The target is a DUF1492 domain-containing protein from Enterococcaceae.

Target sequence: MKDSTSKKKQYLKRYRIYMQRIDKLKEKMQELDVQMQGLSSQQITDMPRGGQGATLDDLLTKKEVLQHRLLNLNEIAIQTKYEIIDCIDLVDDNRYVEVLEAYFVEGLSFEDIAEDKSYSVRHIGYLYSKGLEVLKIDVD

Starting minibinder sequence: ELTLEEFIEDFEVFVDAYDEVVELLAIIAALKAKLEDDDDDDEEDEEEEEETISKLDLYEAEVPSYMHIMEEFLERVAKALQ

The two are predicted to dock like this:
Amino acid sequence: MKDSTSKKKQYLKRYRIYMQRIDKLKEKMQELDVQMQGLSSQQITDMPRGGQGATLDDLLTKKEVLQHRLLNLNEIAIQTKYEIIDCIDLVDDNRYVEVLEAYFVEGLSFEDIAEDKSYSVRHIGYLYSKGLEVLKIDVD
Amino acid sequence: ELTLEEFIEDFEVFVDAYDEVVELLAIIAALKAKLEDDDDDDEEDEEEEEETISKLDLYEAEVPSYMHIMEEFLERVAKALQ
Repeated sequence: MKDSTSKKKQYLKRYRIYMQRIDKLKEKMQELDVQMQGLSSQQITDMPRGGQGATLDDLLTKKEVLQHRLLNLNEIAIQTKYEIIDCIDLVDDNRYVEVLEAYFVEGLSFEDIAEDKSYSVRHIGYLYSKGLEVLKIDVD
Repeated sequence: ELTLEEFIEDFEVFVDAYDEVVELLAIIAALKAKLEDDDDDDEEDEEEEEETISKLDLYEAEVPSYMHIMEEFLERVAKALQ
């Protein structure tokens, strides 16, 4: 159970990790947008300042890089999502499927799932563990 | 009702939660150590650092949920011993 279950969790957590990475990239792009607004409001005041930070062109280049990374991550995340859904949907008990999808695909915490289904967190833990026990992964 | 079968299943859930907390804490420590070694001098390191931070945030958020499962089990046992 330990080794097999740990591999199953790592396989299934890929989507949660990709979505977390996507969210952080979106935050970083928002921060760049704020910096670029500050430079535009400031105007070009002193081009020859030594040790000055990024120029507007530098920030635009960084934004383009982050946009490309975001598109790539979104593409990978969507494919991973479908792989995980297909894997979970093979489980022959709706209770396990609902908990596994809520956790690994919807990204809900155990507390959120417990609240949504009017169960204790302990009972969600039970369904989660049983679902993982019967779940079968094809690593490829 | 607290049947033997229910207790065994609840105990197995507790053990699984405990094992997960131990594993998560080890991974979190390793990820924190990785961040301390990486400087901010390279774009390649920037993407790897971002992934590490994302994993760290996710894993740190998971620990309290597993602790919650363990606490509910202990509360049930304590109640049964009254």

All structures and binding effects here are computed, not measured, and may be mistaken.

## Round 1: I69->V

I69, on the binder's second helix, rests against target F110 and V121. Would the I69->V variant be predicted to bind weaker than the starting design, or stronger?

Probably neither; roughly equal, so I69 stays. Valine reaches both partners, suggesting that this hydrophobic patch can spare a methyl group.

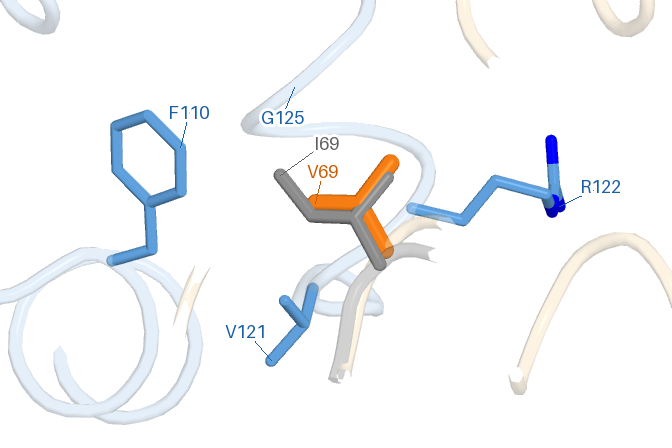
I69->V beside target F110 and V121, with the old side chain gray, the new one orange and target residues blue. Each close-up shows one of several predicted models, with close polar atoms joined by dashes; the text goes by what most predictions agree on, which may be fewer bonds.

## Round 2: E20->A, E23->I, E72->A, R76->V

On the binder's first helix, E20 forms salt bridges with target K9 and K13, and E23 hydrogen-bonds to S6. On its second, E72 hydrogen-bonds to the backbone of target V121 and R122, while R76 lies against the like-charged R122. Do these swaps push predicted affinity up or down?

Down, sharply, and they are dropped. The variant has no reliable modelled placement. Removing acids that face a basic surface may be responsible, but no swap can be singled out.

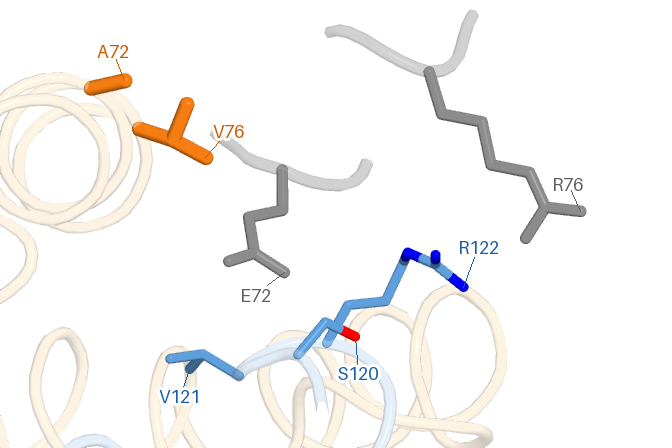
E72->A and R76->V, overlaid on the earlier pose, near target V121 and R122.

## Round 3: S65->N

Binder S65, on the second helix, touches target F110 and hydrogen-bonds to E111. Would S65->N improve predicted binding?

No, it is a large setback, and serine stays. Asparagine bonds to F110's backbone instead of E111. Binder E62 gains a salt bridge to target R16, but E47 loses its bridge to R21 and I69 leaves V121. The larger side chain may shift how the helix sits.

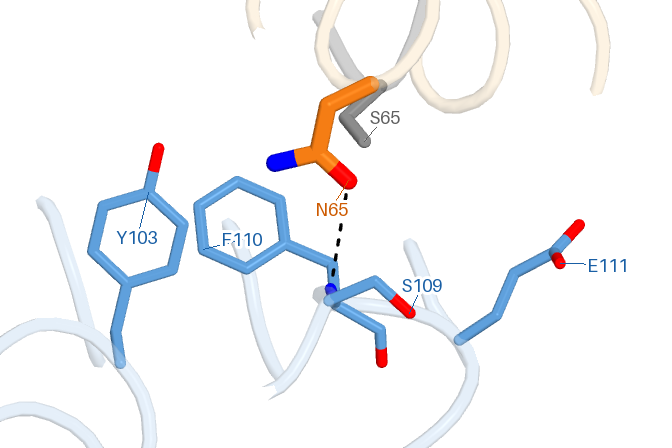
S65->N beside target F110 and E111.

## Round 4: E62->D

Midway along the binder's second helix, E62 pairs with target K13 and hydrogen-bonds to Y103. Does E62->D gain or lose predicted affinity?

It gains, and becomes the running best. Aspartate pairs with target R16 instead, while binder Y66 takes up a hydrogen bond to Y103. The shorter acid may fit this spot better while keeping the negative charge.

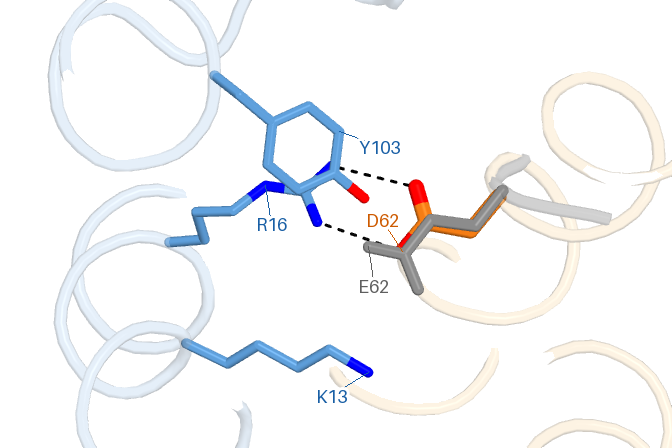
E62->D among target K13, R16 and Y103.

## Round 5: E23->A, S54->R, L58->I, R76->P

Binder E23 bonds to target S6. Along the second helix, S54 nestles among target Q20, R21 and K24, L58 covers R16 and I17, and R76 touches R122. Is a variant with these swaps predicted to bind worse than the running best?

Yes, much worse, so it is discarded. No trustworthy pose emerges. Arginine among positive charges and a helix-disrupting proline are both plausible causes, though neither is isolated.

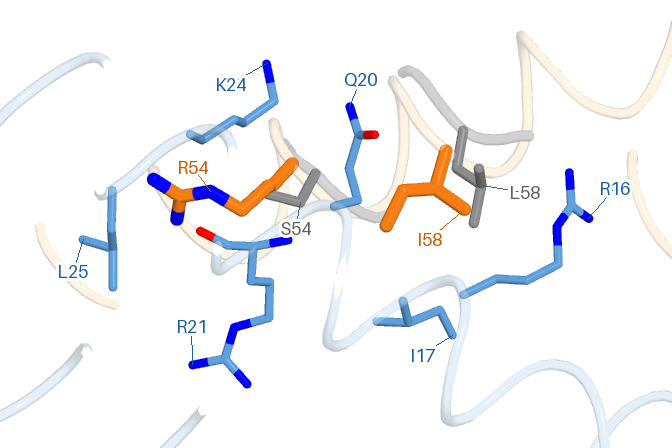
S54->R and L58->I, overlaid on the earlier pose, facing target R16, I17, Q20, R21 and K24.

## Round 6: D10->Q, E43->M, E46->N, E72->K

Binder D10, on the first helix, pairs with target R122, and E72 bonds to the backbone there. Binder E43, in a loop, and E46, on the second helix, only graze target R69. Would this variant be predicted to bind weaker or stronger?

Far weaker, most likely, and the running best stands. Its position on the target is uncertain. The swaps strip away acids and put lysine beside R122, so unfavorable charge is a reasonable guess.

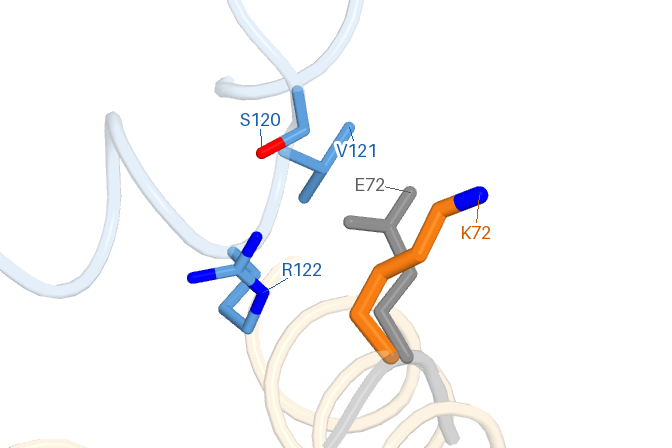
E72->K, overlaid on the earlier pose, near target V121 and R122.

## Round 7: D10->Y, S65->N, H68->A, E72->D

Binder D10 pairs with target R122, S65 and H68 hydrogen-bond to E111, and H68 also touches V121. Binder E72 bonds to the backbone of V121 and R122. Do these swaps move predicted affinity up or down?

Up, and all are carried into the new running best. Y10 lies against target R122 and bonds to H123, while D72 keeps a backbone bond to R122 and adds a salt bridge with it. N65 touches S109 and bonds to F110's backbone, and A68 rests on E111. Elsewhere, binder D62 bonds to target Y103 and Y66 meets Y128, though D16 loses its bond to S129.

No single swap earns the credit. S65->N fared badly alone, so its effect apparently depends on its neighbors.

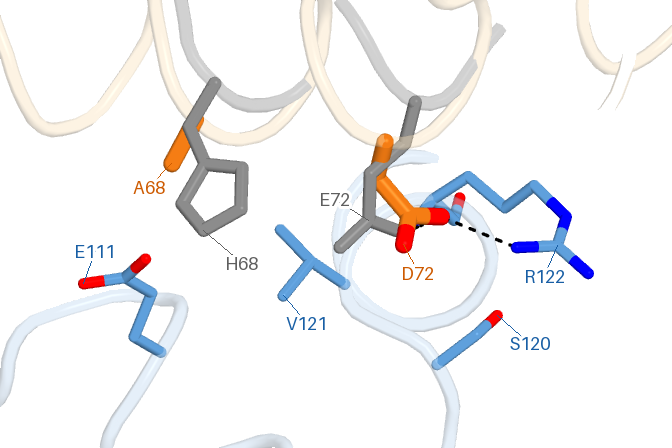
E72->D and H68->A beside target E111, V121 and R122.

## Round 8: E49->M

Binder E49, on the second helix, makes no lasting contact with the target. Would E49->M improve predicted binding?

No, it's a lateral change and is not kept. Methionine finds no partner either, which probably explains the result, although binder D16 gains a salt bridge with target K2.

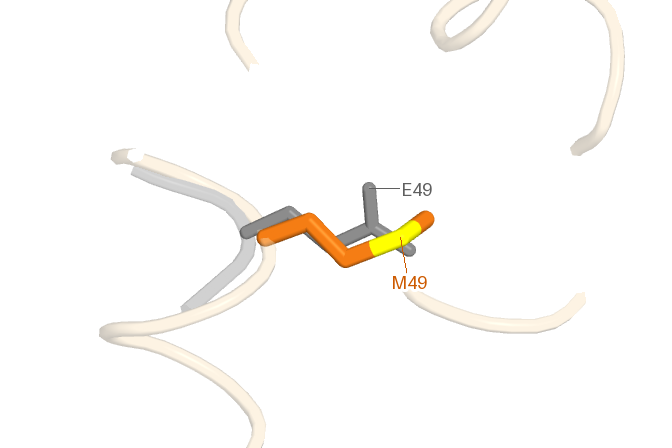
E49->M, with no target residue close enough to show.

## Round 9: S54->D

Binder S54 sits against target Q20, R21 and K24. Does S54->D gain or lose predicted affinity?

It loses, and serine stays. Aspartate forms a salt bridge with R21 but leaves Q20, and binder E47 loses its own bridge to R21. The new acid may simply compete for an arginine that already has a partner.

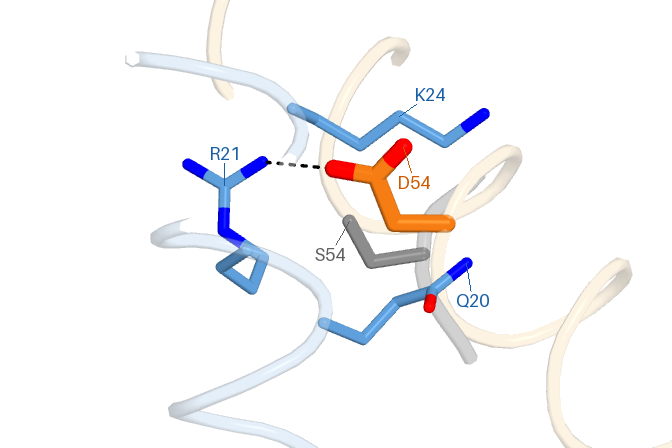
S54->D facing target Q20, R21 and K24.

## Round 10: S54->A

The same serine, among target Q20, R21 and K24, now loses its hydroxyl. Is S54->A predicted to bind worse than the running best?

No, they're comparable, and the running best is unchanged. Alanine touches Q20 and R21, though not K24. Being small and neutral seems to matter more here than the hydroxyl.

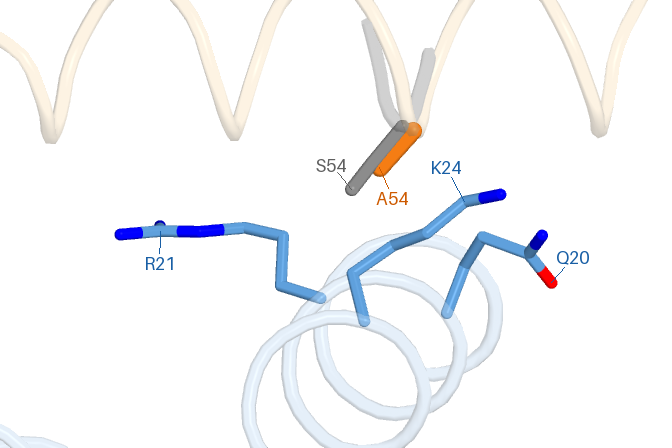
S54->A facing target Q20, R21 and K24.

## Round 11: L58->V

Binder L58 lies across target R16 and I17. Would L58->V be predicted to bind weaker or stronger?

Probably neither, so leucine stays. Valine keeps both contacts and adds Q20. Binder D57 also bonds to target Q20 and Y59 meets I17, but N65 and Y66 lose their hydrogen bonds to F110 and Y103. The gains and losses may cancel.

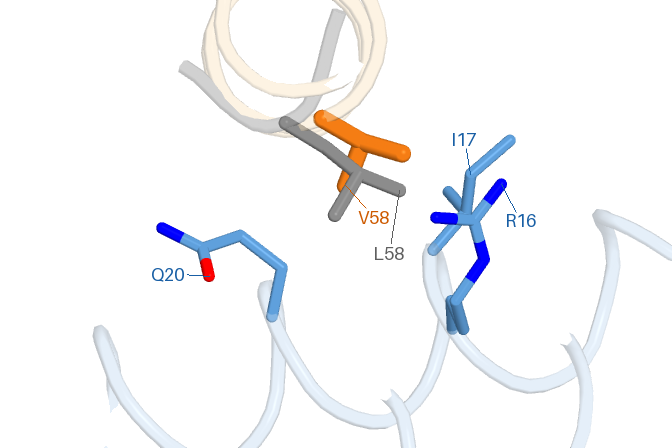
L58->V against target R16, I17 and Q20.

## Round 12: E50->D

In the running best, second-helix E50 only brushes target R21. Does E50->D push predicted affinity up or down?

Neither direction, it seems, and it is not adopted. Binder D50 and E46 both form salt bridges with target K28. Such pairs at the interface's edge may be too exposed to water to add much.

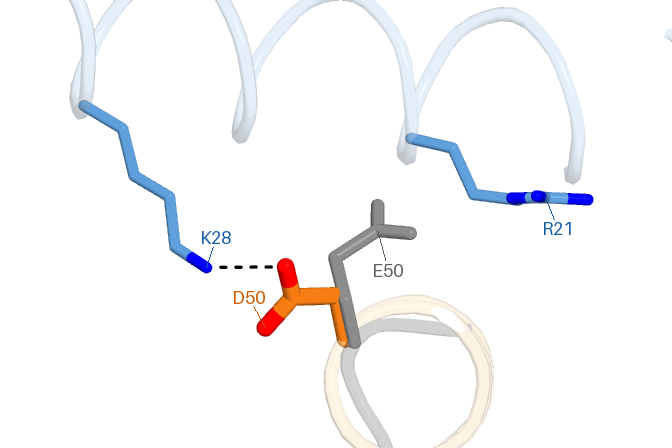
E50->D near target R21 and K28.

## Round 13: D19->K

Binder D19, on the first helix, pairs with target K2. Would D19->K improve predicted binding?

No, it's a sideways move, and D19 stays. The salt bridge gives way to neighboring positive charges at no evident cost, perhaps because K2, near the chain's end, can move aside.

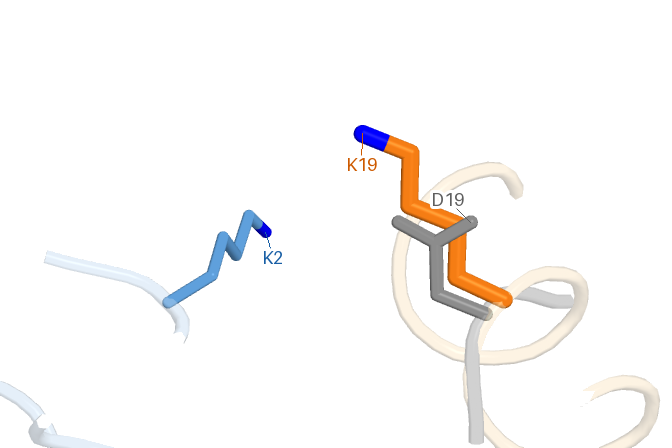
D19->K beside target K2.

## Round 14: I53->L

Binder I53, on the second helix, makes only glancing contact with target K24. Does I53->L gain or lose predicted affinity?

Neither; predicted affinity is conserved and isoleucine remains. Leucine skims K24 just as lightly, so branching probably matters little here.

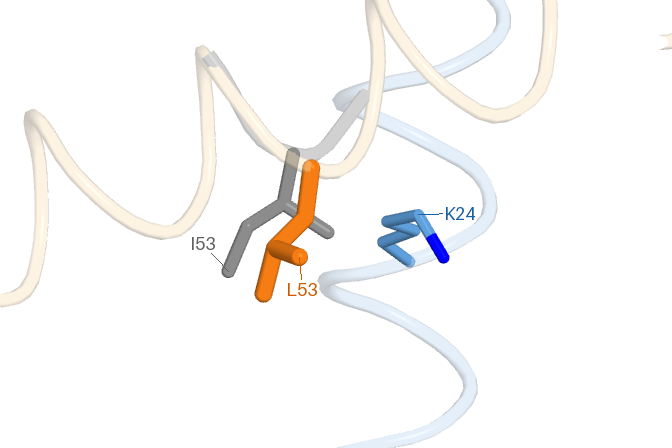
I53->L near target K24.

## Round 15: Y10->D, E47->I, E51->D, N65->D

Binder Y10 touches target R122 and bonds to H123. On the second helix, E47 pairs with target R21 and touches R69, E51 leans on R21, and N65 bonds to F110's backbone. Is this variant predicted to bind worse than the running best?

Yes, far worse, and it is set aside. D10 pairs with R122 but gives up H123. I47 cannot pair with R21, D65 keeps asparagine's contacts, and binder D72 leaves target V121. New salt bridges, from D51 to R21 and R69 and from binder E46 to K28, do not compensate. Losing the tyrosine or placing an acid near target E111 could hurt, but the contacts don't settle the cause.

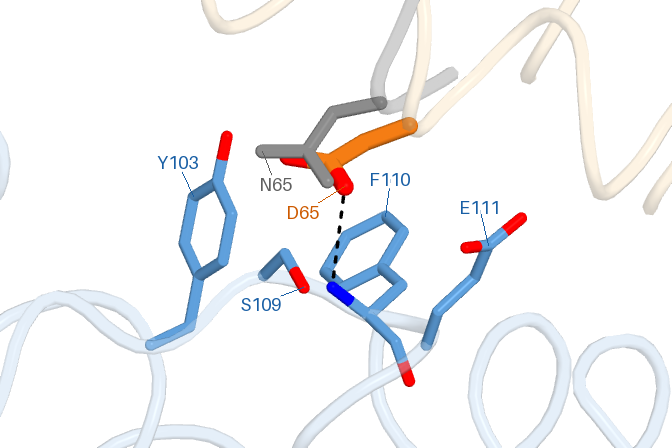
N65->D beside target S109, F110 and E111.

## Round 16: E20->Y

Binder E20 forms salt bridges with target K9 and K13. Would E20->Y be predicted to bind weaker or stronger?

Much weaker, most likely, so glutamate stays. The variant finds no dependable pose. A bulky, neutral ring cannot replace those charge pairs, suggesting that this acid anchors the first helix, which also fits round 2.

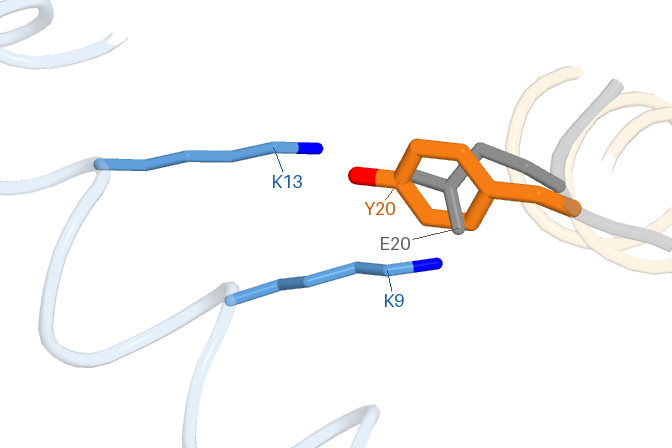
E20->Y, overlaid on the earlier pose, near target K9 and K13.

## The overall best

The best design comes from round 7 and carries D10->Y, E62->D, S65->N, H68->A and E72->D. It is predicted to bind far better than the start, with a confidently modelled interface.

Final sequence: ELTLEEFIEYFEVFVDAYDEVVELLAIIAALKAKLEDDDDDDEEDEEEEEETISKLDLYEADVPNYMAIMEDFLERVAKALQ

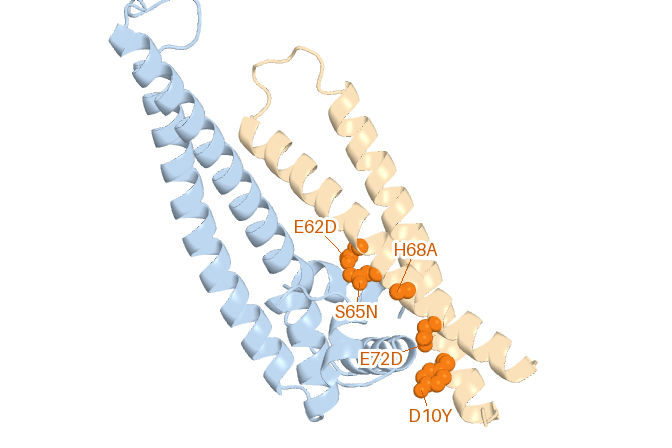
The final complex, with the target pale blue, the binder pale orange and side chains changed from the start as orange spheres.

## What this target wants

The predictions favor well-placed acids against this basic surface. The clearest cases are binder E20, facing target K9 and K13, and the short D62, facing R16 and Y103. Binder E47 and D57 also pair with target R21 and K24, though neither is tested alone.

Hydrophobic side chains suit binder 58, over target I17, and 69, over F110 and V121, and valine is tolerated at either. Binder V13 and Y66, never varied, cover target Y126 and F110. Position 54 favors a small, neutral residue. Y10, N65, A68 and D72 are favored as a set, along the target's S109 to E111 and V121 to H123 stretches.

The predictions argue against tyrosine at binder 20, aspartate at 54, asparagine at 65 in the starting background, and removing several acids together. The swaps tried at 19, 49, 50 and 53 change little, and an extra salt bridge does not by itself raise predicted affinity.